The target is the thioredoxin domain of chloroplastic thioredoxin Y from rice (Oryza sativa subsp. japonica).

Target sequence: VQAKKQTFSSFDELLEKSEKPVLVDFYATWCGPCQYMVPILQEVSEKLGDKIQVVKIDTEKYTSIANRYQIEALPTFIIFKNGKPCHRFEGALPANQLIQQIESALE

The binder is a 124-residue nanobody, which starts as: QVQLVESGGGLVQPGGSLRLSCAASGFTFSDYDMNWVRQPPGKGLEWVSAISDDGRNTYYADSVEGRFTIIRDNDKKMVYLQMTSLKTEDTAVYYCARVKVDSDTGIVTMRRPEGQGTQVTVSS

Co-folded model of the target and the binder:
Amino acid sequence: VQAKKQTFSSFDELLEKSEKPVLVDFYATWCGPCQYMVPILQEVSEKLGDKIQVVKIDTEKYTSIANRYQIEALPTFIIFKNGKPCHRFEGALPANQLIQQIESALE
Amino acid sequence: QVQLVESGGGLVQPGGSLRLSCAASGFTFSDYDMNWVRQPPGKGLEWVSAISDDGRNTYYADSVEGRFTIIRDNDKKMVYLQMTSLKTEDTAVYYCARVKVDSDTGIVTMRRPEGQGTQVTVSS
């Protein structure tokens, strides 16, 4: 309970205090498709790092956060602006498609 | 109804070999990538291996690479995990899981395995 409360509070603070949109990657270590998103997110961070912050949430460790956003299929991405979810999509995808999703949400 | 049924687990000594099977029904098997996932005693699920829908690409966790081989037979709708050089840390319940591939976009997703699994115990 305390670990979940403290973690949940830290995530909420991150979303509130971020000066730029936050892309949250909800993943799990058992999720095969999640594994190959690692280098793709690195590429996205290099290209768009001044425009977004990338955060990863392990859904097996942070089950209350995963349940709050109803995360079932992995990976799931949610883009937050000003602490509110504004764009959501599921599935591993190439960097160019992920960048298109992010740029669409930033407009 | 989608079903994935794991079998072939058992008790083996370290250094031994074992072949797990996964029988699939209720979906178009050849349209899915297939994965093996395991849960060691008292621990969370961890990914083990994956094979593409056509069987041409295989992937392994670092801890099992070189010792495990994933195989599929699309005609029989079967996935196998050939395990060799087994270690005590390979003790786990093993699950097979399908990975949804959207044929139009190539987008892939995976859900948490929910089957019964098959128990592998590696002990002296």

The site on the target includes W30, C31, G32 and P33, the loop from E72 to P75, and the stretch from E90 to P94, along with E60 in another loop and Q97 in a helix. Residues are numbered sequentially along each chain, not by an antibody scheme. All structures and binding effects described here come from computation, and none has been measured. Each mutant is compared with the baseline, the best design up to that point.

What happens with I107→M in the binder, where the isoleucine rests against target G91? The mutant is predicted to bind more tightly and becomes the baseline. M107 keeps the G91 contact and also reaches target L93. Elsewhere, binder T109 and R111 gain packing against target L74 and E72 respectively, while binder V99 leaves target P33. The longer, flexible side chain probably fits this nonpolar patch better.

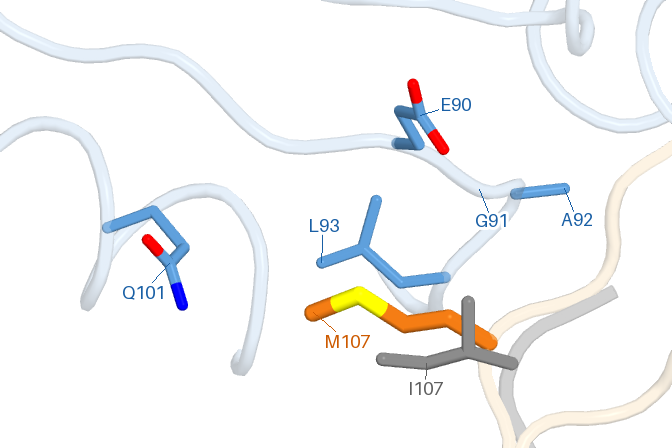
I107→M near target G91, A92 and L93, with the old side chain in gray, the new one in orange and target residues in blue. Only one of the repeated predictions is pictured each time, with dashes for its possible hydrogen bonds; a bond that most other predictions lack is treated as absent in the text.

How does M107→E fare, putting a charge where methionine meets target G91 and L93? Computed binding goes down, so M107 stays. The glutamate touches L93 but not G91, and a carboxylate is likely a poorer partner for this nonpolar surface.

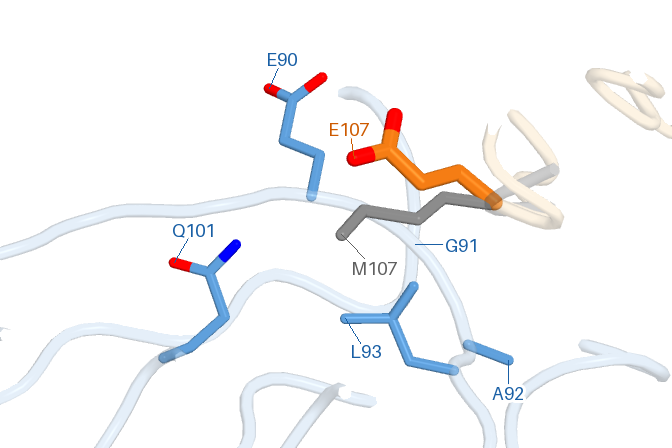
M107→E beside target G91, A92 and L93.

Binder R111 lies against target E72 and A73 and forms a salt bridge with E72, so what does R111→G do? It is predicted to be strongly deleterious, and no reliable bound arrangement emerges. Glycine can supply neither the charge nor the packing, and it may also loosen the binder's loop.

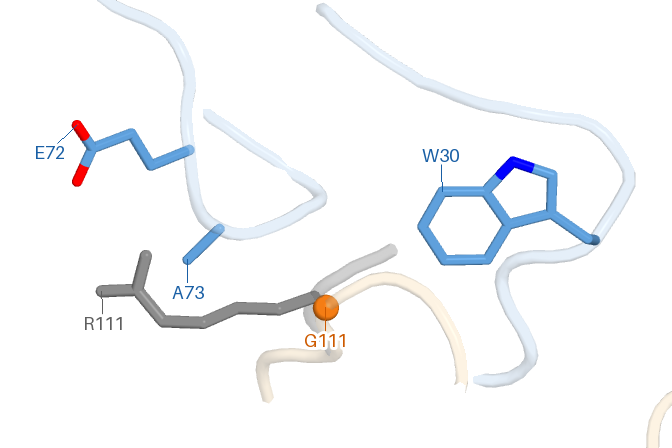
R111→G with target W30, E72 and A73.

What about T109→M, at a threonine that contacts target A73, L74 and E90? This mutant scores far below the baseline. The nanobody cannot be placed on the target with confidence, so the cause is uncertain, but methionine may be too long for the space.

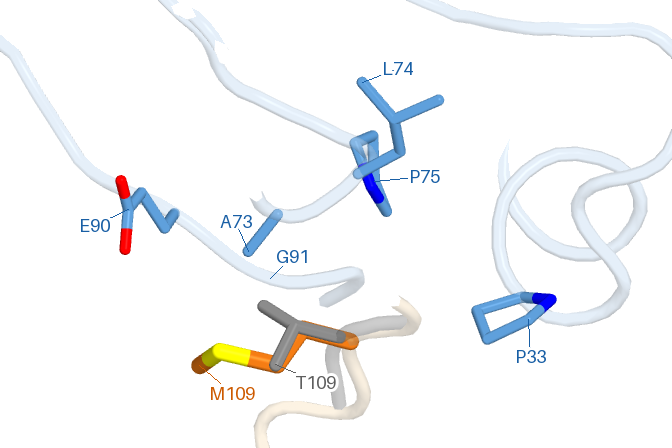
T109→M among target A73, L74, P75 and E90.

Binder R112 leans on target W30 and pairs with the charge of E60, so what follows from R112→Y? The mutant is predicted to bind much more weakly. Tyrosine touches target W30, I71, E72 and L74 and hydrogen-bonds to T59, but the salt bridge is gone. Binder M107 also loses target G91, and binder T109 trades A73 and L74 for G91. The new contacts apparently do not repay these losses.

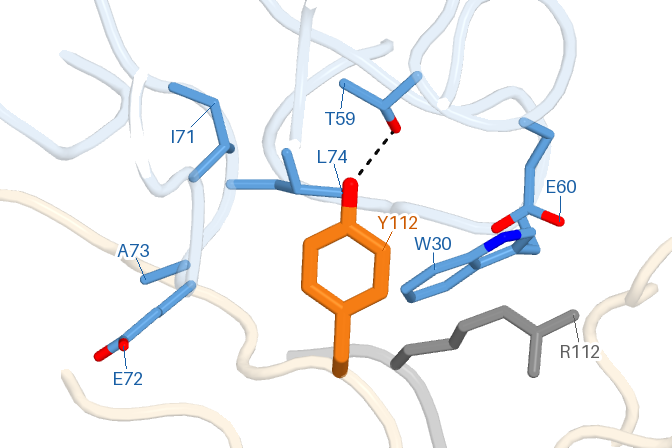
R112→Y with target W30, T59, E60, I71, E72 and L74.

Does P113→L matter, given that the proline only grazes target W30 in the baseline? Computed binding drops sharply, leaving no trustworthy model of the complex. So light a contact does not explain the result, though proline's rigid ring may help hold the loop in shape.

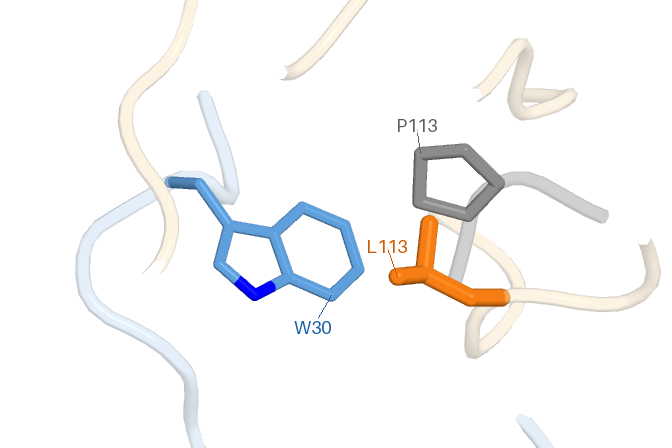
P113→L next to target W30.

What does T109→A do to the position that meets target A73, L74 and E90? It is computed to be unfavorable. Alanine only brushes target P33, A73, L74 and G91. Taken with the methionine mutant, this suggests a space that threonine fills well, with a smaller residue tolerated better than a longer one.

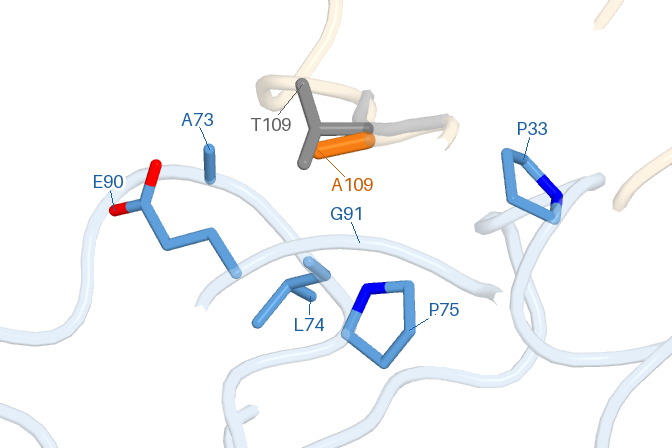
T109→A among target P33, A73, L74, E90 and G91.

How does T105→Q turn out, at a residue in only faint contact with target Q97? The mutant scores below the baseline. Glutamine makes similarly little contact with Q97, while binder M107 comes away from target G91 and L93. The cost may therefore be indirect, through a shift in the loop.

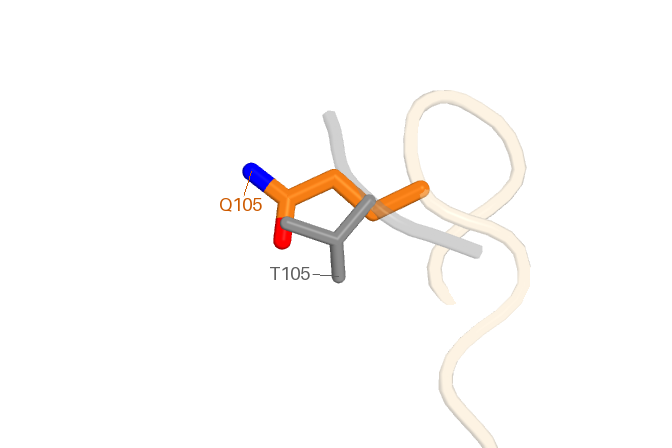
T105→Q, with no target residue near enough to be drawn.

What if R112→L puts a nonpolar side chain in place of the arginine that engages target W30 and E60? The mutation is computed to be highly unfavorable, and the binding mode becomes uncertain. Leucine could in principle lie against tryptophan, but it has no charge to offer E60.

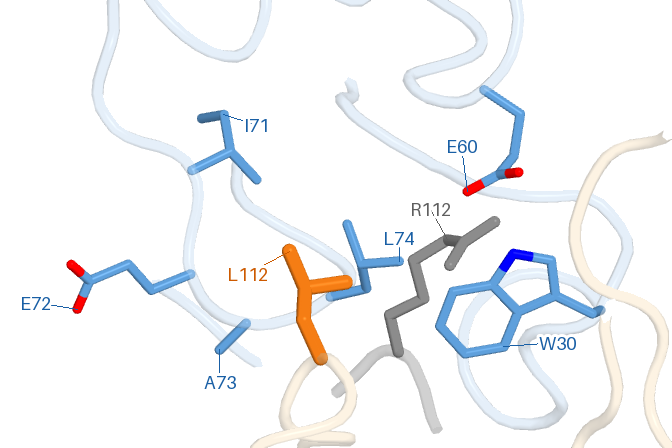
R112→L with target W30, E60 and E72.

And R112→N, which offers the same W30 and E60 a short polar side chain? Computed binding again falls steeply, with no dependable placement of the nanobody. Polarity alone seems unable to replace arginine's reach and positive charge.

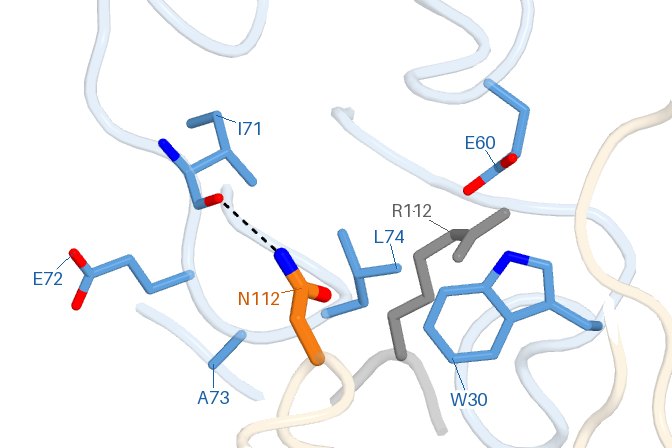
R112→N with target W30, E60 and E72.

What comes of R111→N, at the arginine that touches target A73 and forms a salt bridge with E72? This mutant is predicted to bind more weakly. Asparagine keeps A73 but loses E72, while binder V99 regains target P33. The missing charge pair is the likely cost.

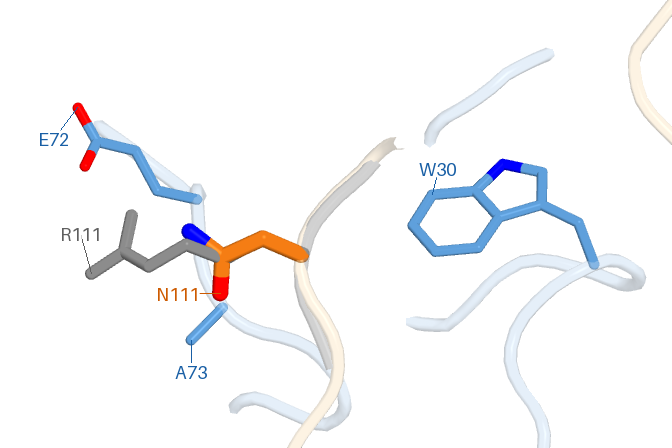
R111→N near target W30, E72 and A73.

How does R112→V compare, with a small branched residue replacing the partner of target W30 and E60? It scores below the baseline, though by less than the tyrosine, leucine and asparagine mutants here. Valine contacts target W30, E72 and L74, and its backbone hydrogen-bonds to that of E72. Binder L45 gains packing and a backbone hydrogen bond with target E60, while binder T109 loses A73, L74 and E90. This rearrangement may partly offset the lost salt bridge.

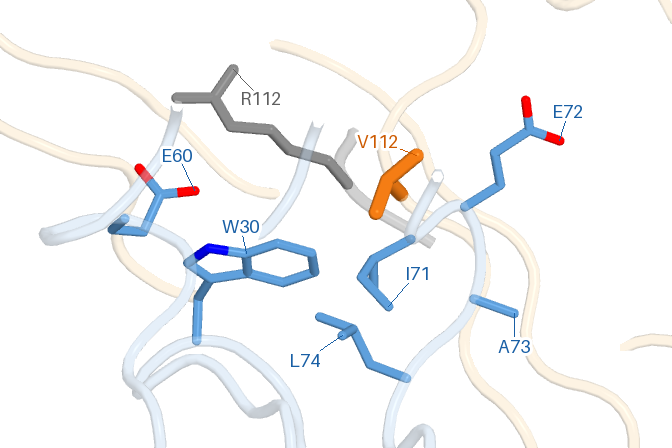
R112→V with target W30, E60, E72 and L74.

What is the effect of R111→L, where the arginine meets target E72 and A73? The mutant is predicted to bind far more weakly, and its position on the target is unresolved. Leucine cannot pair with E72 and may suit that acidic neighbor even less than polar asparagine does.

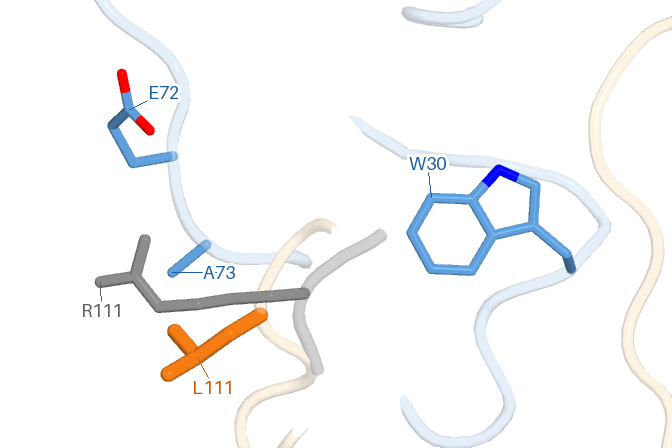
R111→L near target W30, E72 and A73.

Binder V108 sits against target P33 and shares a backbone hydrogen bond with A92, so what happens with V108→G? Computed binding goes up, and the mutation joins M107 in the baseline. Glycine gives up the P33 contact but keeps the hydrogen bond, and binder V99 now meets P33. The valine side chain seems dispensable, and removing it may let the loop settle more comfortably.

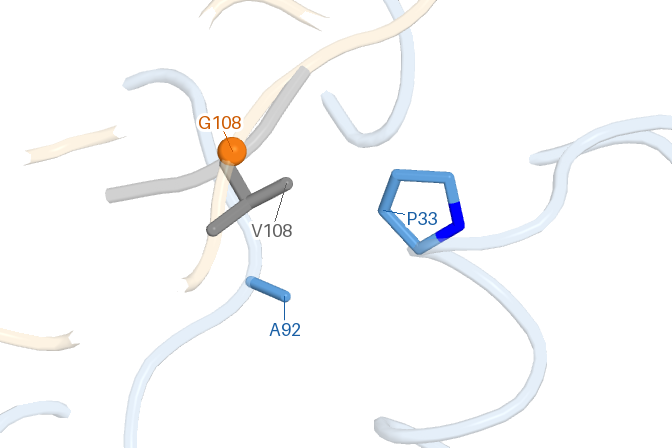
V108→G beside target P33 and A92.

What about M110→F, at a methionine that nestles against target W30, C31 and P33 and bonds backbone to backbone with L74? The mutation is predicted to be severely deleterious, and no convincing complex is found. A rigid aromatic ring probably cannot follow the contour that flexible methionine fits.

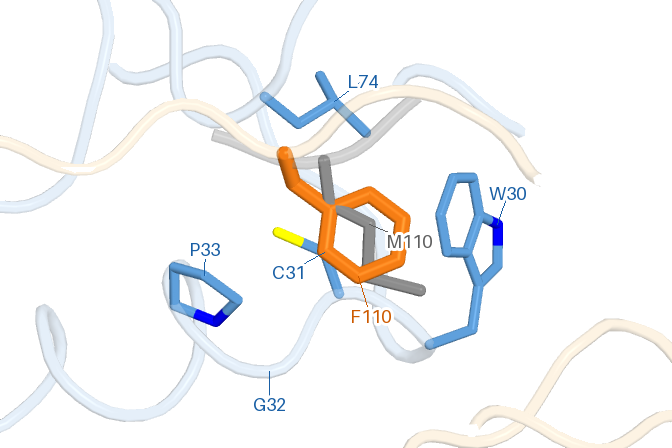
M110→F among target W30, C31, P33 and L74.

How does R111→K fare, keeping the positive charge of the residue that contacts target E72 and A73? It is computed to be unfavorable. Lysine retains A73 but neither touches E72 nor forms the salt bridge. Arginine's length and broad guanidinium group appear to matter along with its charge.

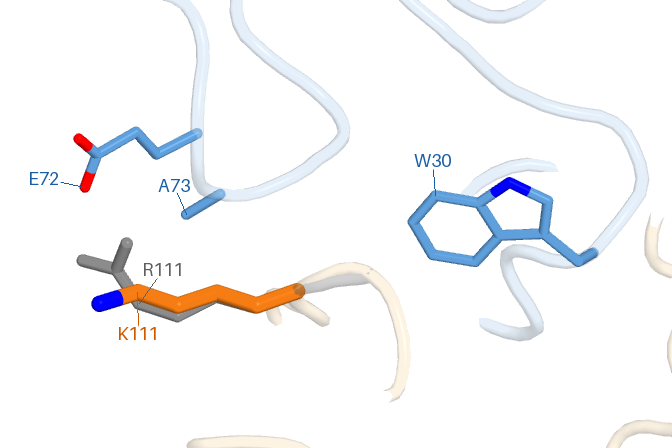
R111→K near target W30, E72 and A73.

What does N35→H do, at a binder residue that just skims target G32? It is predicted to be beneficial and is carried forward. Histidine makes only light contact with target G32 and P33. Elsewhere, binder D104 gains a backbone hydrogen bond to target Q97, and binder M107 reaches P33. Binder G108 loses its backbone bond to target A92, and binder R111 loses packing against E72 while keeping the salt bridge. Histidine's own contacts do not explain the gain, which may come from a small repositioning of the loop.

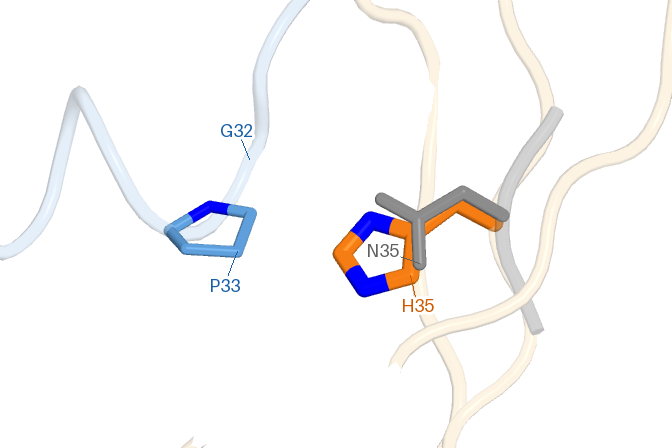
N35→H beside target G32 and P33.

The best design overall combines N35→H, I107→M and V108→G. It is predicted to bind much more tightly than the start, and its interface is modelled with confidence.

Final sequence: QVQLVESGGGLVQPGGSLRLSCAASGFTFSDYDMHWVRQPPGKGLEWVSAISDDGRNTYYADSVEGRFTIIRDNDKKMVYLQMTSLKTEDTAVYYCARVKVDSDTGMGTMRRPEGQGTQVTVSS

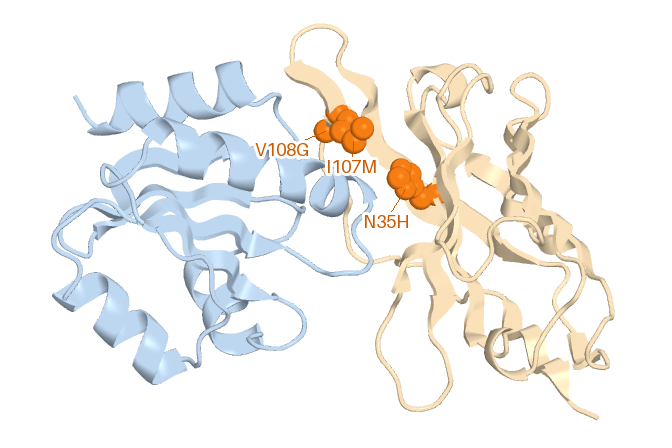
The whole final complex, with the target in pale blue, the binder in pale orange and the side chains that differ from the start as orange spheres.

For this target, the predictions favor a binder that surrounds target W30, here with L45, W47, M110, R112 and P113, and lays its loop from 107 to 113 along the neighboring surface. In the final model, backbone hydrogen bonds tie binder M110 to target L74 and binder M107 to target A92. Flexible methionine is preferred at both positions, with M107 ending up against target P33, Y36 and A92. Arginine is favored at binder 111 and 112, paired with target E72 and E60 respectively. The predictions also prefer threonine at binder 105 and 109, glycine at 108, proline at 113 and histidine at 35.

They disfavor an acidic residue at binder 107, a longer or smaller side chain at 109, an aromatic ring at 110, and every tested replacement for either arginine, even lysine at 111. They also counsel care at lightly touching positions such as 105 and 113, which may help shape the loop that carries the interface.